# A Nanobody Against TonB from Xanthocytophaga

A phenylalanine on a β-strand was the most distinctive residue of this site on the energy transducer TonB from Xanthocytophaga. The starting nanobody gathered much of its CDR2 loop around that ring and laid CDR3 along a nearby strand. All structures here were computed, and the effects on binding, however plausible, were only predicted and never measured.

Target sequence: MNDVLFILQFCIKKLFTYFVFMSYLVCSTDHSKDLPEDCPNYVDNITKRKIYTFVDTMPEYPGGQSELSHFFTMNFTYPNVKQFQGSIFMEFVIDTDGCVFNERIVNKDIRNLTLVDQEGLRVLRKMPNWKPGKCNGKAVPVRMIFPVRF

Starting nanobody: QVQLVESGGGSVQAGGSLRLSCAASGYTFSKNVAGWFRQAPGKEREGVAALFPEWGLTYYADSVKGRFTVSLDNAKNTVYLQMNSLKPEDTALYYCAATKRFNSIFSPFYGYDYWGQGTQVTVSA

In silico complex, binder last:
Amino acid sequence: MNDVLFILQFCIKKLFTYFVFMSYLVCSTDHSKDLPEDCPNYVDNITKRKIYTFVDTMPEYPGGQSELSHFFTMNFTYPNVKQFQGSIFMEFVIDTDGCVFNERIVNKDIRNLTLVDQEGLRVLRKMPNWKPGKCNGKAVPVRMIFPVRF
Amino acid sequence: QVQLVESGGGSVQAGGSLRLSCAASGYTFSKNVAGWFRQAPGKEREGVAALFPEWGLTYYADSVKGRFTVSLDNAKNTVYLQMNSLKPEDTALYYCAATKRFNSIFSPFYGYDYWGQGTQVTVSA
Repeated sequence: MNDVLFILQFCIKKLFTYFVFMSYLVCSTDHSKDLPEDCPNYVDNITKRKIYTFVDTMPEYPGGQSELSHFFTMNFTYPNVKQFQGSIFMEFVIDTDGCVFNERIVNKDIRNLTLVDQEGLRVLRKMPNWKPGKCNGKAVPVRMIFPVRF
Repeated sequence: QVQLVESGGGSVQAGGSLRLSCAASGYTFSKNVAGWFRQAPGKEREGVAALFPEWGLTYYADSVKGRFTVSLDNAKNTVYLQMNSLKPEDTALYYCAATKRFNSIFSPFYGYDYWGQGTQVTVSA
């Protein structure tokens, strides 16, 4: 499976109205060079976008952390596997418009994803838009982690 | 009841080293997360290092990367922060932190509910 195809498919799904492959409305059209330098950040090697790791106001799932936990529990179907996998450690970015992108399993190559890992990522891609994080009052893309224990 | 006890603070010259310890009761670090934070006078508390033992993952503030190392001794249920090449800017009260909601940690330095009393680190020029 192709990481680029998965990313584009899930961002496009949030638009619902069009299959317009020539004019994608990906998660953000922001101007990352205009983003504040006051909060810790890095430039993502693939997207070349400035991503923040610590901010004044963290992104918030609609209804808060308990609603995110409920969402994950209600949407996650543990696959039929021979070896129990007791946890997953996910990473993703909440963009300036609250859209999720760059979802991955930390420290795993795509070729090594288990069925449990893949189900976790599938559920992340179903999340509604979050309330974006802010640095000095300006919405910024924020890297999130999501460790889950079963 | 979760209790976190920091130790190992003290005074050191710039360029020196210290090792902080955090012993826990009522909380198993190997099954959870450990965070190290610091607060200098007149400043907000900031994240320093975090350890997710199940995955062997560590996170560091940019200001301490390459100088500080977090580790765990499972047998003693104790987390360490090895601080090398200390600078006067590292002067702060250092806290160990834990969470009651593991599945609600969405940043290495957010979502911590339990805190120790802190141990003072003073680095003179």

Residues are numbered sequentially along each chain, without an antibody numbering scheme. The central ring was target Phe89, surrounded by binder Phe52, Trp55, Leu57 and Tyr59. The strand beside CDR3 carried target Ile145, Pro147 and Arg149, the last forming a salt bridge with binder Glu54. Each round changed the reference, meaning the best design so far. Mutations always refer to the binder.

## Round 1: Tyr59Ile

Tyr59Ile, when placed in the reference, shifted predicted binding sharply for the worse. The tyrosine had rested against target Phe89, and with isoleucine no reliable binding arrangement emerged. A short, branched side chain presumably could not replace the reach and flat face of the ring.

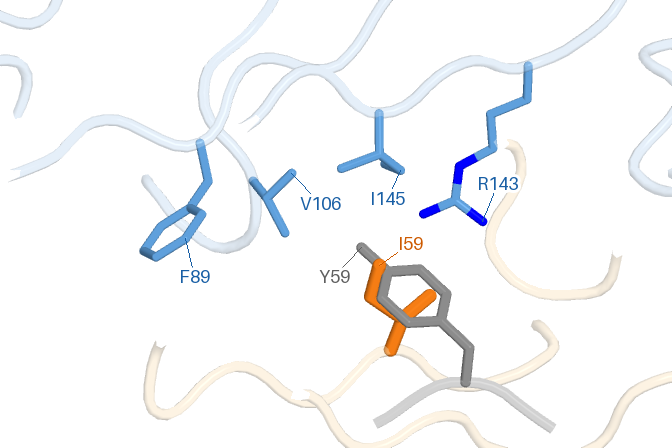
Tyr59Ile near target Phe89, Val106, Arg143 and Ile145, with the old side chain gray, the new one orange and target residues blue. Only one of the repeated predictions is pictured each time, with dashes for its possible hydrogen bonds; the description keeps to bonds found in a majority of the models.

## Round 2: Asn103Ala

Asn103Ala probably impaired binding severely, according to the prediction. The asparagine, in CDR3, had hydrogen-bonded to the backbone of target Arg149, and the alanine variant could not be placed with confidence. Losing the amide may have cost that bond or disturbed the shape of the loop.

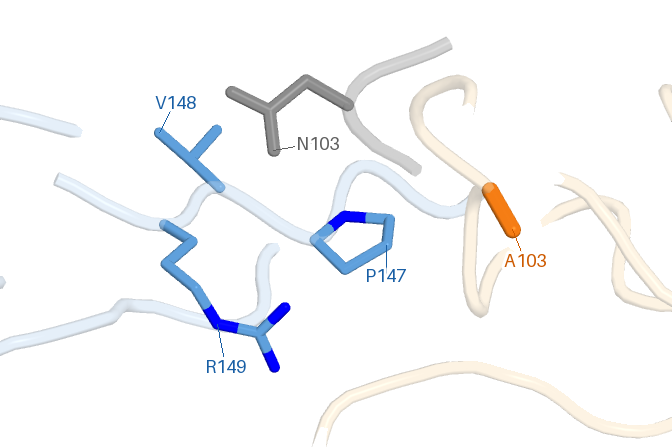
Asn103Ala, laid onto the reference pose, near target Pro147, Val148 and Arg149.

## Round 3: Tyr110Gly

For Tyr110Gly, predicted binding was much lower. This CDR3 tyrosine had covered target Phe54 and Met58 and hydrogen-bonded to the backbone of target Val55. Glycine removes the side chain and loosens the backbone, either of which might explain why the complex became uncertain.

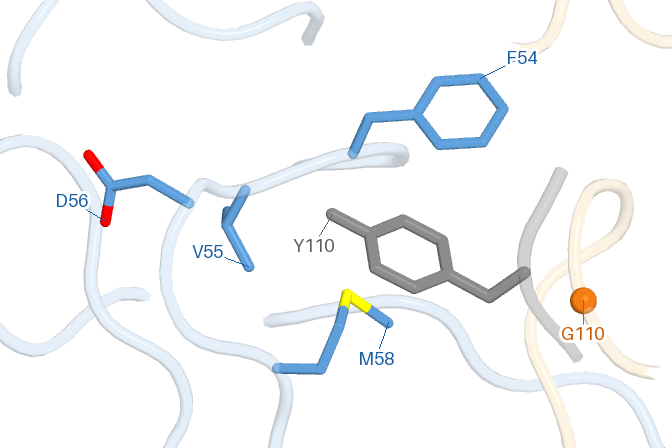
Tyr110Gly near target Phe54, Val55, Asp56 and Met58.

## Round 4: Tyr110Leu

Tyr110Leu also moved computed binding far in the unfavorable direction. Leucine offered a nonpolar surface for target Phe54 and Met58, yet gave no dependable pose. Hydrophobicity alone thus seemed insufficient, pointing to a need for the tyrosine's shape, length or hydroxyl.

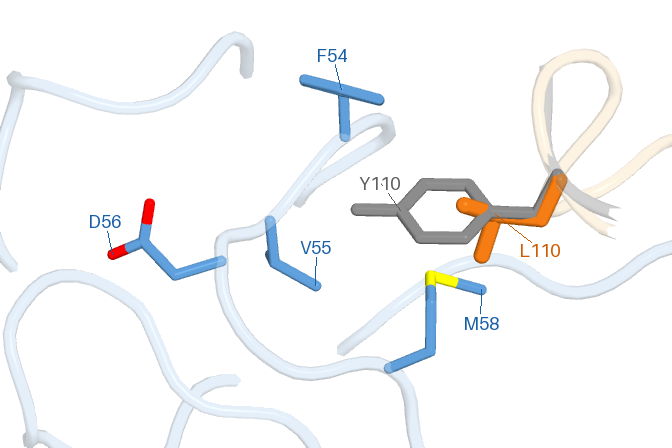
Tyr110Leu, laid onto the reference pose, near target Phe54, Val55, Asp56 and Met58.

## Round 5: Phe52Arg

Phe52Arg was predicted to impair binding greatly. The phenylalanine had sat among target Phe89, Ile145 and Pro147, and no convincing complex formed with arginine. A charged group is costly to bury and was probably ill suited to these nonpolar neighbors.

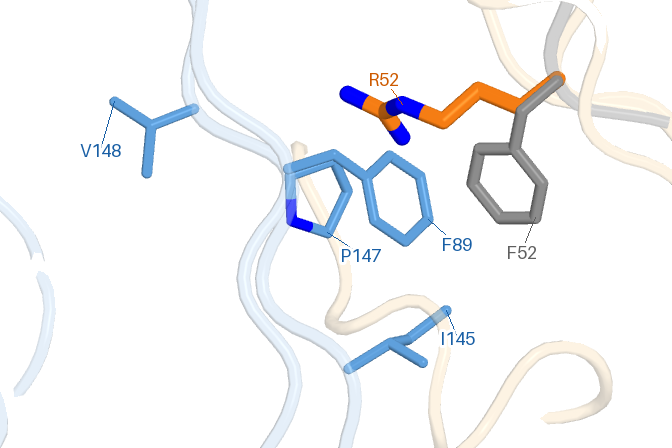
Phe52Arg, laid onto the reference pose, near target Phe89, Ile145, Pro147 and Val148.

## Round 6: Trp55Thr/Asn103Phe

For Trp55Thr/Asn103Phe, modelled binding was far lower. The tryptophan had spanned target Ser87, Phe89 and Pro147, while the asparagine had bonded to the backbone of target Arg149. The pair gave up a broad ring and a polar amide, leaving the pose unresolved and the blame impossible to divide.

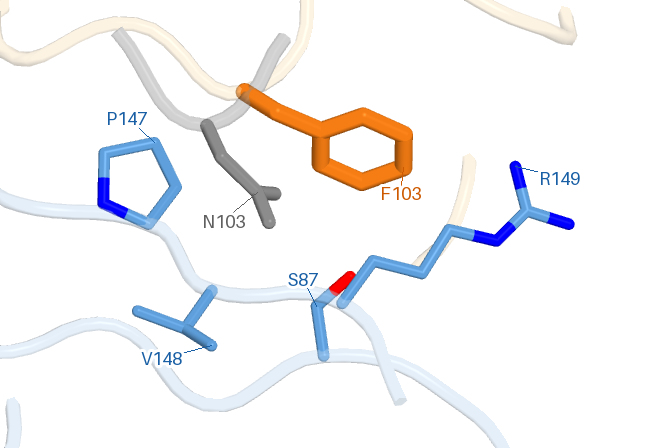
Asn103Phe, one of the paired mutations, near target Ser87, Pro147, Val148 and Arg149.

## Round 7: Arg101Asp

Arg101Asp shifted predicted binding favorably, and the variant became the reference. Neither side chain at this CDR3 position touched the target consistently, and binder Asn103 actually lost its hydrogen bond to the backbone of target Arg149. The contacts therefore did not explain the gain. Reversing the charge might have altered the loop's conformation or suited a site bearing arginines.

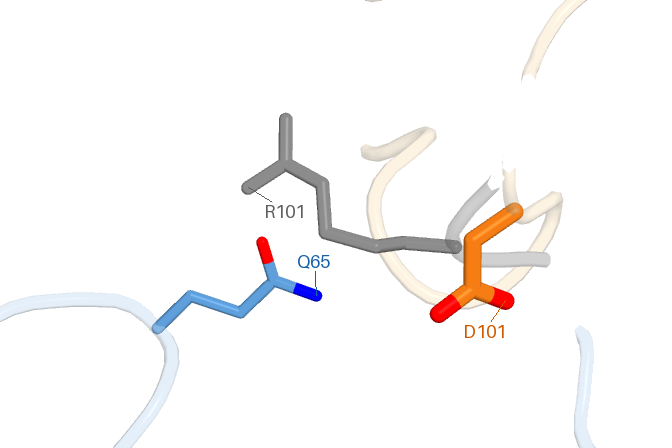
Arg101Asp, shown with target Gln65.

## Round 8: Tyr59Ile with Asp101

Tyr59Ile, repeated in the new reference, was again expected to impair binding severely. The tyrosine now lay against target Arg143 and Ile145 as well as Phe89, and isoleucine once more yielded no trustworthy pose. The apparent need for the ring had survived the change in CDR3.

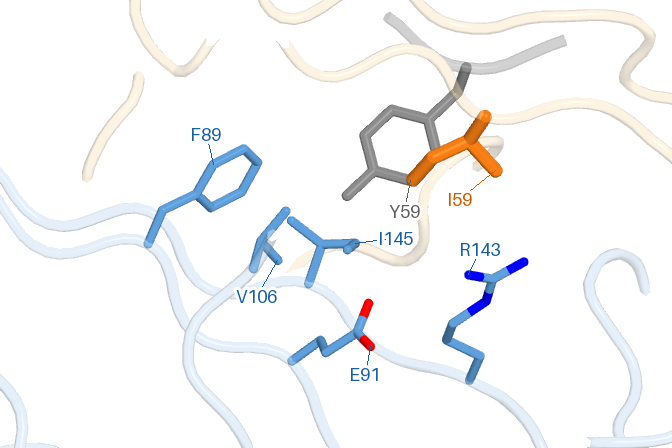
Tyr59Ile near target Phe89, Glu91, Val106, Arg143 and Ile145.

## Round 9: Tyr59Trp/Ser107Ala

For Tyr59Trp/Ser107Ala, computed binding was much lower, and the binder's placement was uncertain. The serine had only grazed target Thr53, Met58 and Ile145, whereas the tyrosine had fitted against target Phe89, Arg143 and Ile145. The bulkier indole was the likelier culprit, though it was not tested alone.

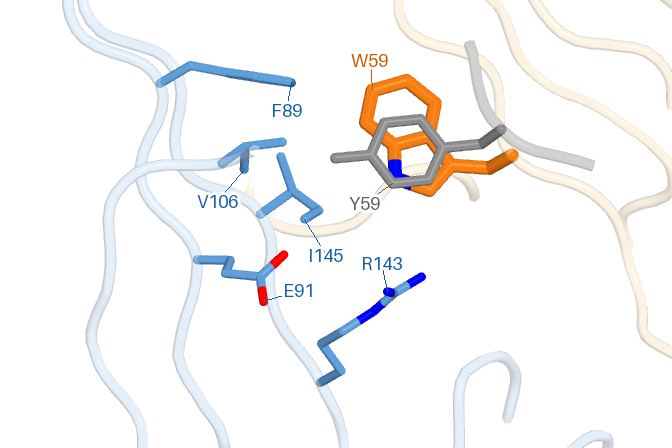
Tyr59Trp, one of the paired mutations, near target Phe89, Glu91, Val106, Arg143 and Ile145.

## Round 10: Leu57Phe/Asn103Ser

Leu57Phe/Asn103Ser, when placed in the reference, shifted predicted binding strongly downward. The leucine had touched target Phe89 and Val106, and the asparagine now made a backbone hydrogen bond to target Gln65. No reliable complex remained. Crowding at position 57, altered loop geometry at 103, or both could have been responsible.

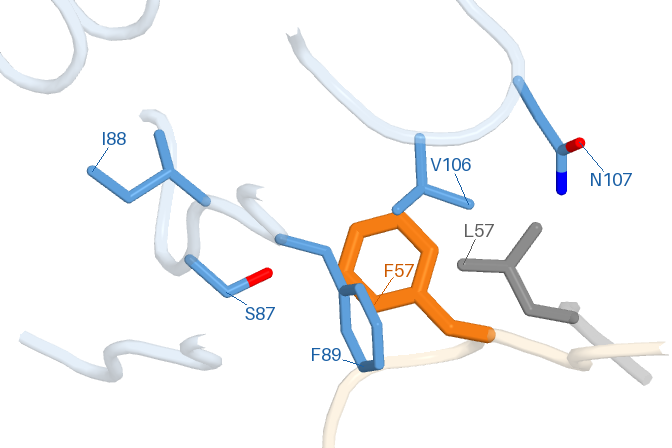
Leu57Phe, one of the paired mutations, near target Ser87, Ile88, Phe89, Val106 and Asn107.

## Round 11: Phe106Thr/Ser107Ala

Phe106Thr/Ser107Ala probably improved binding, by the prediction, and both mutations were carried forward. Threonine gave up the ring's packing against target Gln65, Leu68, Met144 and Phe146 but kept the main-chain hydrogen bond with target Ile145. Alanine, like serine, made only glancing contact, now with target Met58, Arg143 and Ile145. Elsewhere, binder Tyr59 gained a hydrogen bond to target Glu91.

Threonine favors extended backbones and may have suited pairing with the target strand, but neither mutation could be credited separately.

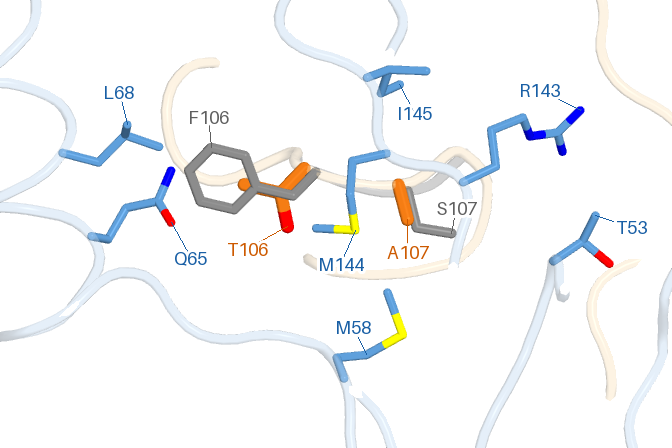
Phe106Thr/Ser107Ala near target Thr53, Met58, Gln65, Leu68, Arg143, Met144 and Ile145.

## Round 12: Leu57Val

For Leu57Val, predicted binding was higher, and the variant became the reference. Valine kept the packing on target Phe89 and Val106 while dropping leucine's contact with target Asn107. Nearby, binder Trp55 exchanged a hydrogen bond to target Ser87 for one to the backbone of target Ile88. The shorter side chain may have let CDR2 settle more comfortably.

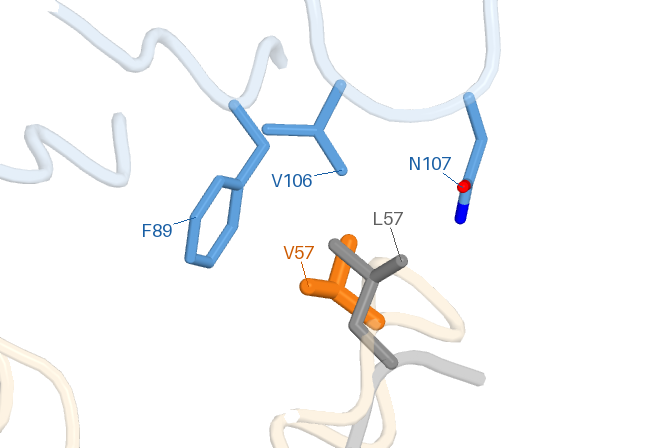
Leu57Val near target Phe89, Val106 and Asn107.

## Round 13: Phe52Leu

Phe52Leu shifted modelled binding markedly for the worse. Phenylalanine had packed against target Phe89 and Ile145, whereas leucine reached Phe89 and Pro147. The position remained nonpolar and in contact, so the loss suggested that the ring's size and shape mattered, perhaps for bridging Phe89 and Ile145.

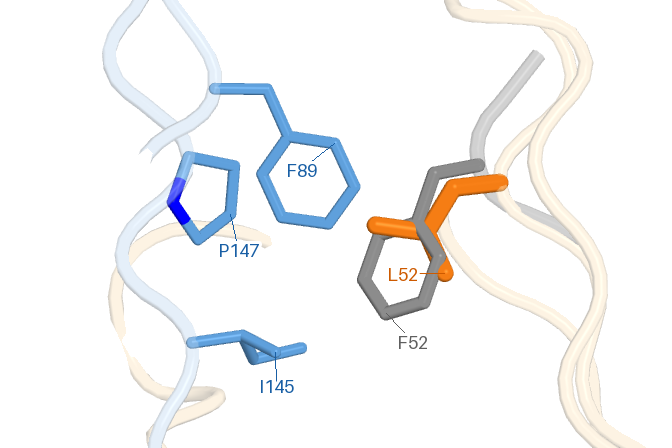
Phe52Leu near target Phe89, Ile145 and Pro147.

## Round 14: Pro108Leu

Pro108Leu was predicted to impair binding substantially. Proline had nestled against target Ile145, while leucine only brushed that residue and target Thr53, Phe54 and Arg143. New packing by binder Ala107 on target Met58, and by binder Tyr110 on target Phe54, did not compensate. Proline probably supplied both a snug fit and a constraint on the CDR3 backbone.

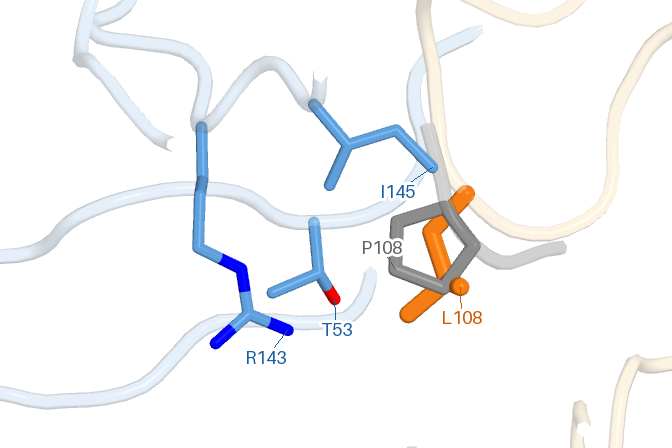
Pro108Leu near target Thr53, Arg143 and Ile145.

## Round 15: Trp55Phe

For Trp55Phe, computed binding was about steady, and the reference kept tryptophan. Phenylalanine preserved packing on target Ser87, Ile88, Phe89 and Pro147, but lost contact with Val148 and the hydrogen bonds to the Ile88 and Val148 backbones. Aromatic coverage therefore seemed to matter more than those bonds.

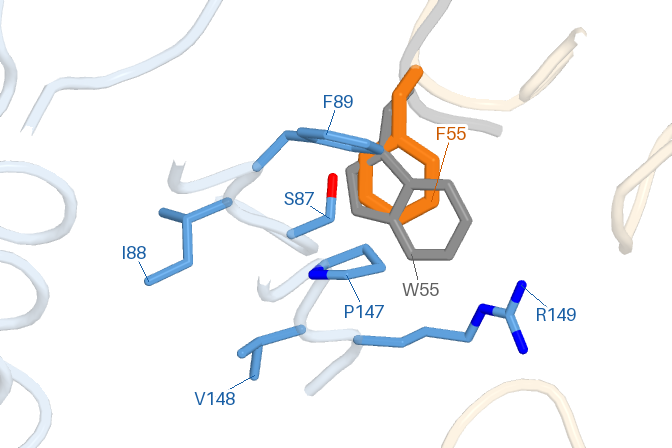
Trp55Phe near target Ser87, Ile88, Phe89, Pro147, Val148 and Arg149.

## Round 16: Phe52Ser

Phe52Ser, when placed in the reference, shifted predicted binding far downward and left no credible pose. A small polar side chain presumably could not fill the space against target Phe89 and Ile145. Together with arginine and leucine, serine pointed to a need for the aromatic ring.

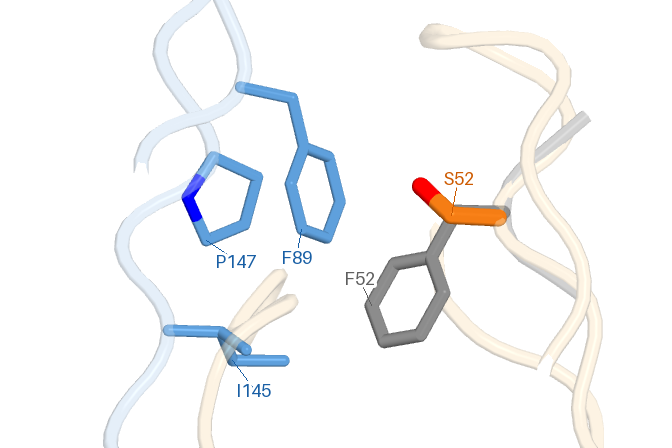
Phe52Ser, laid onto the reference pose, near target Phe89, Ile145 and Pro147.

## Round 17: Lys31Met

Lys31Met made little or no difference to predicted binding and was not adopted. Both residues at this CDR1 position hydrogen-bonded to target Arg149 through their backbone, which plausibly explained the tolerance. Binder Trp55 regained its bond to target Ser87 without evident benefit.

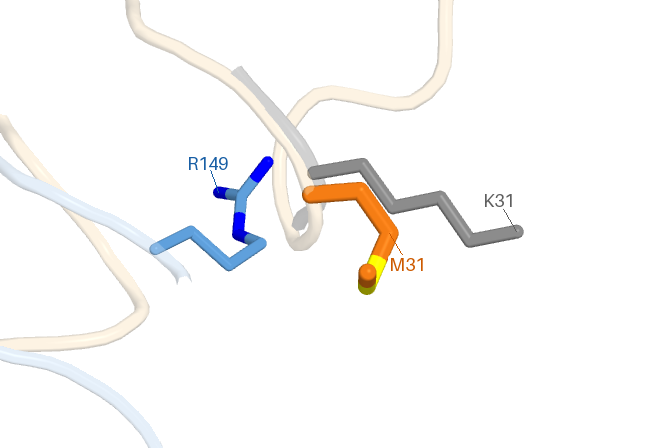
Lys31Met beside target Arg149.

## Round 18: Tyr59Leu/Tyr110Ser

For Tyr59Leu/Tyr110Ser, predicted binding was much lower. Leucine retained contact with target Ile145 but lost the tyrosine's packing on target Phe89 and Arg143 and its bond to Glu91. Serine touched target Phe54 instead of Met58.

Elsewhere, binder Asp62 met target Tyr42 and binder Ile105 reached target Leu68 and Phe92, while binder Lys31 lost its bond to target Arg149 and binder Trp55 left target Ser87. The binder appeared to have shifted. Earlier rounds had suggested that both tyrosines mattered, but their shares of this loss were unknown.

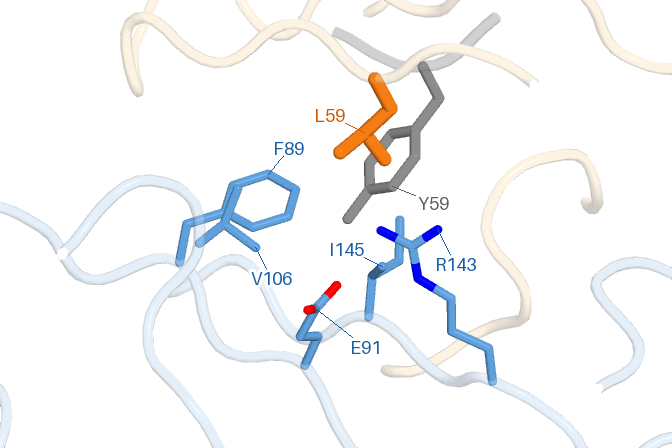
Tyr59Leu, one of the paired mutations, near target Phe89, Glu91, Val106, Arg143 and Ile145.

## The final design

The best design was the reference established in round 12, Leu57Val/Arg101Asp/Phe106Thr/Ser107Ala. Its predicted binding was far better than that of the starting nanobody, and its interface was modelled with confidence.

Final nanobody: QVQLVESGGGSVQAGGSLRLSCAASGYTFSKNVAGWFRQAPGKEREGVAALFPEWGVTYYADSVKGRFTVSLDNAKNTVYLQMNSLKPEDTALYYCAATKDFNSITAPFYGYDYWGQGTQVTVSA

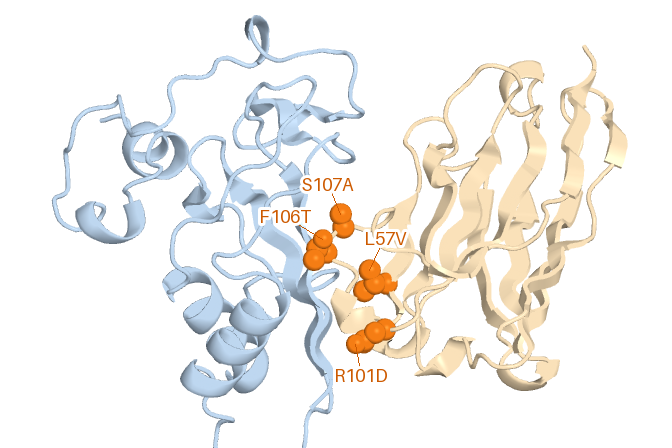
The final complex, with the target pale blue, the binder pale orange and side chains that differ from the start as orange spheres.

## What the target wants from a binder

The predictions favored an aromatic enclosure around target Phe89. In the binder, that meant phenylalanine at 52, tyrosine at 59, within reach of target Glu91, and tryptophan or phenylalanine at 55. Compact valine was preferred to leucine at 57.

In CDR3 they favored main-chain pairing with target Ile145, proline at 108 against the same residue, and tyrosine at 110 over target Met58. Aspartate was preferred to arginine at 101, and Thr106 with Ala107 was favored as a pair. Every variant lacking Asn103 fared poorly, though only alanine was tested alone. Binder Glu54 kept its salt bridge to target Arg149, and binder Phe102, Ile105 and Phe109 kept their nonpolar packing, but none of these was varied.

The changes to avoid, by these predictions, were nonaromatic replacements at binder positions 52, 59 and 110, even hydrophobic ones, and loss of the proline at 108. There was more latitude at 31, where the backbone made the contact, and at 101, which had no steady contact with the target.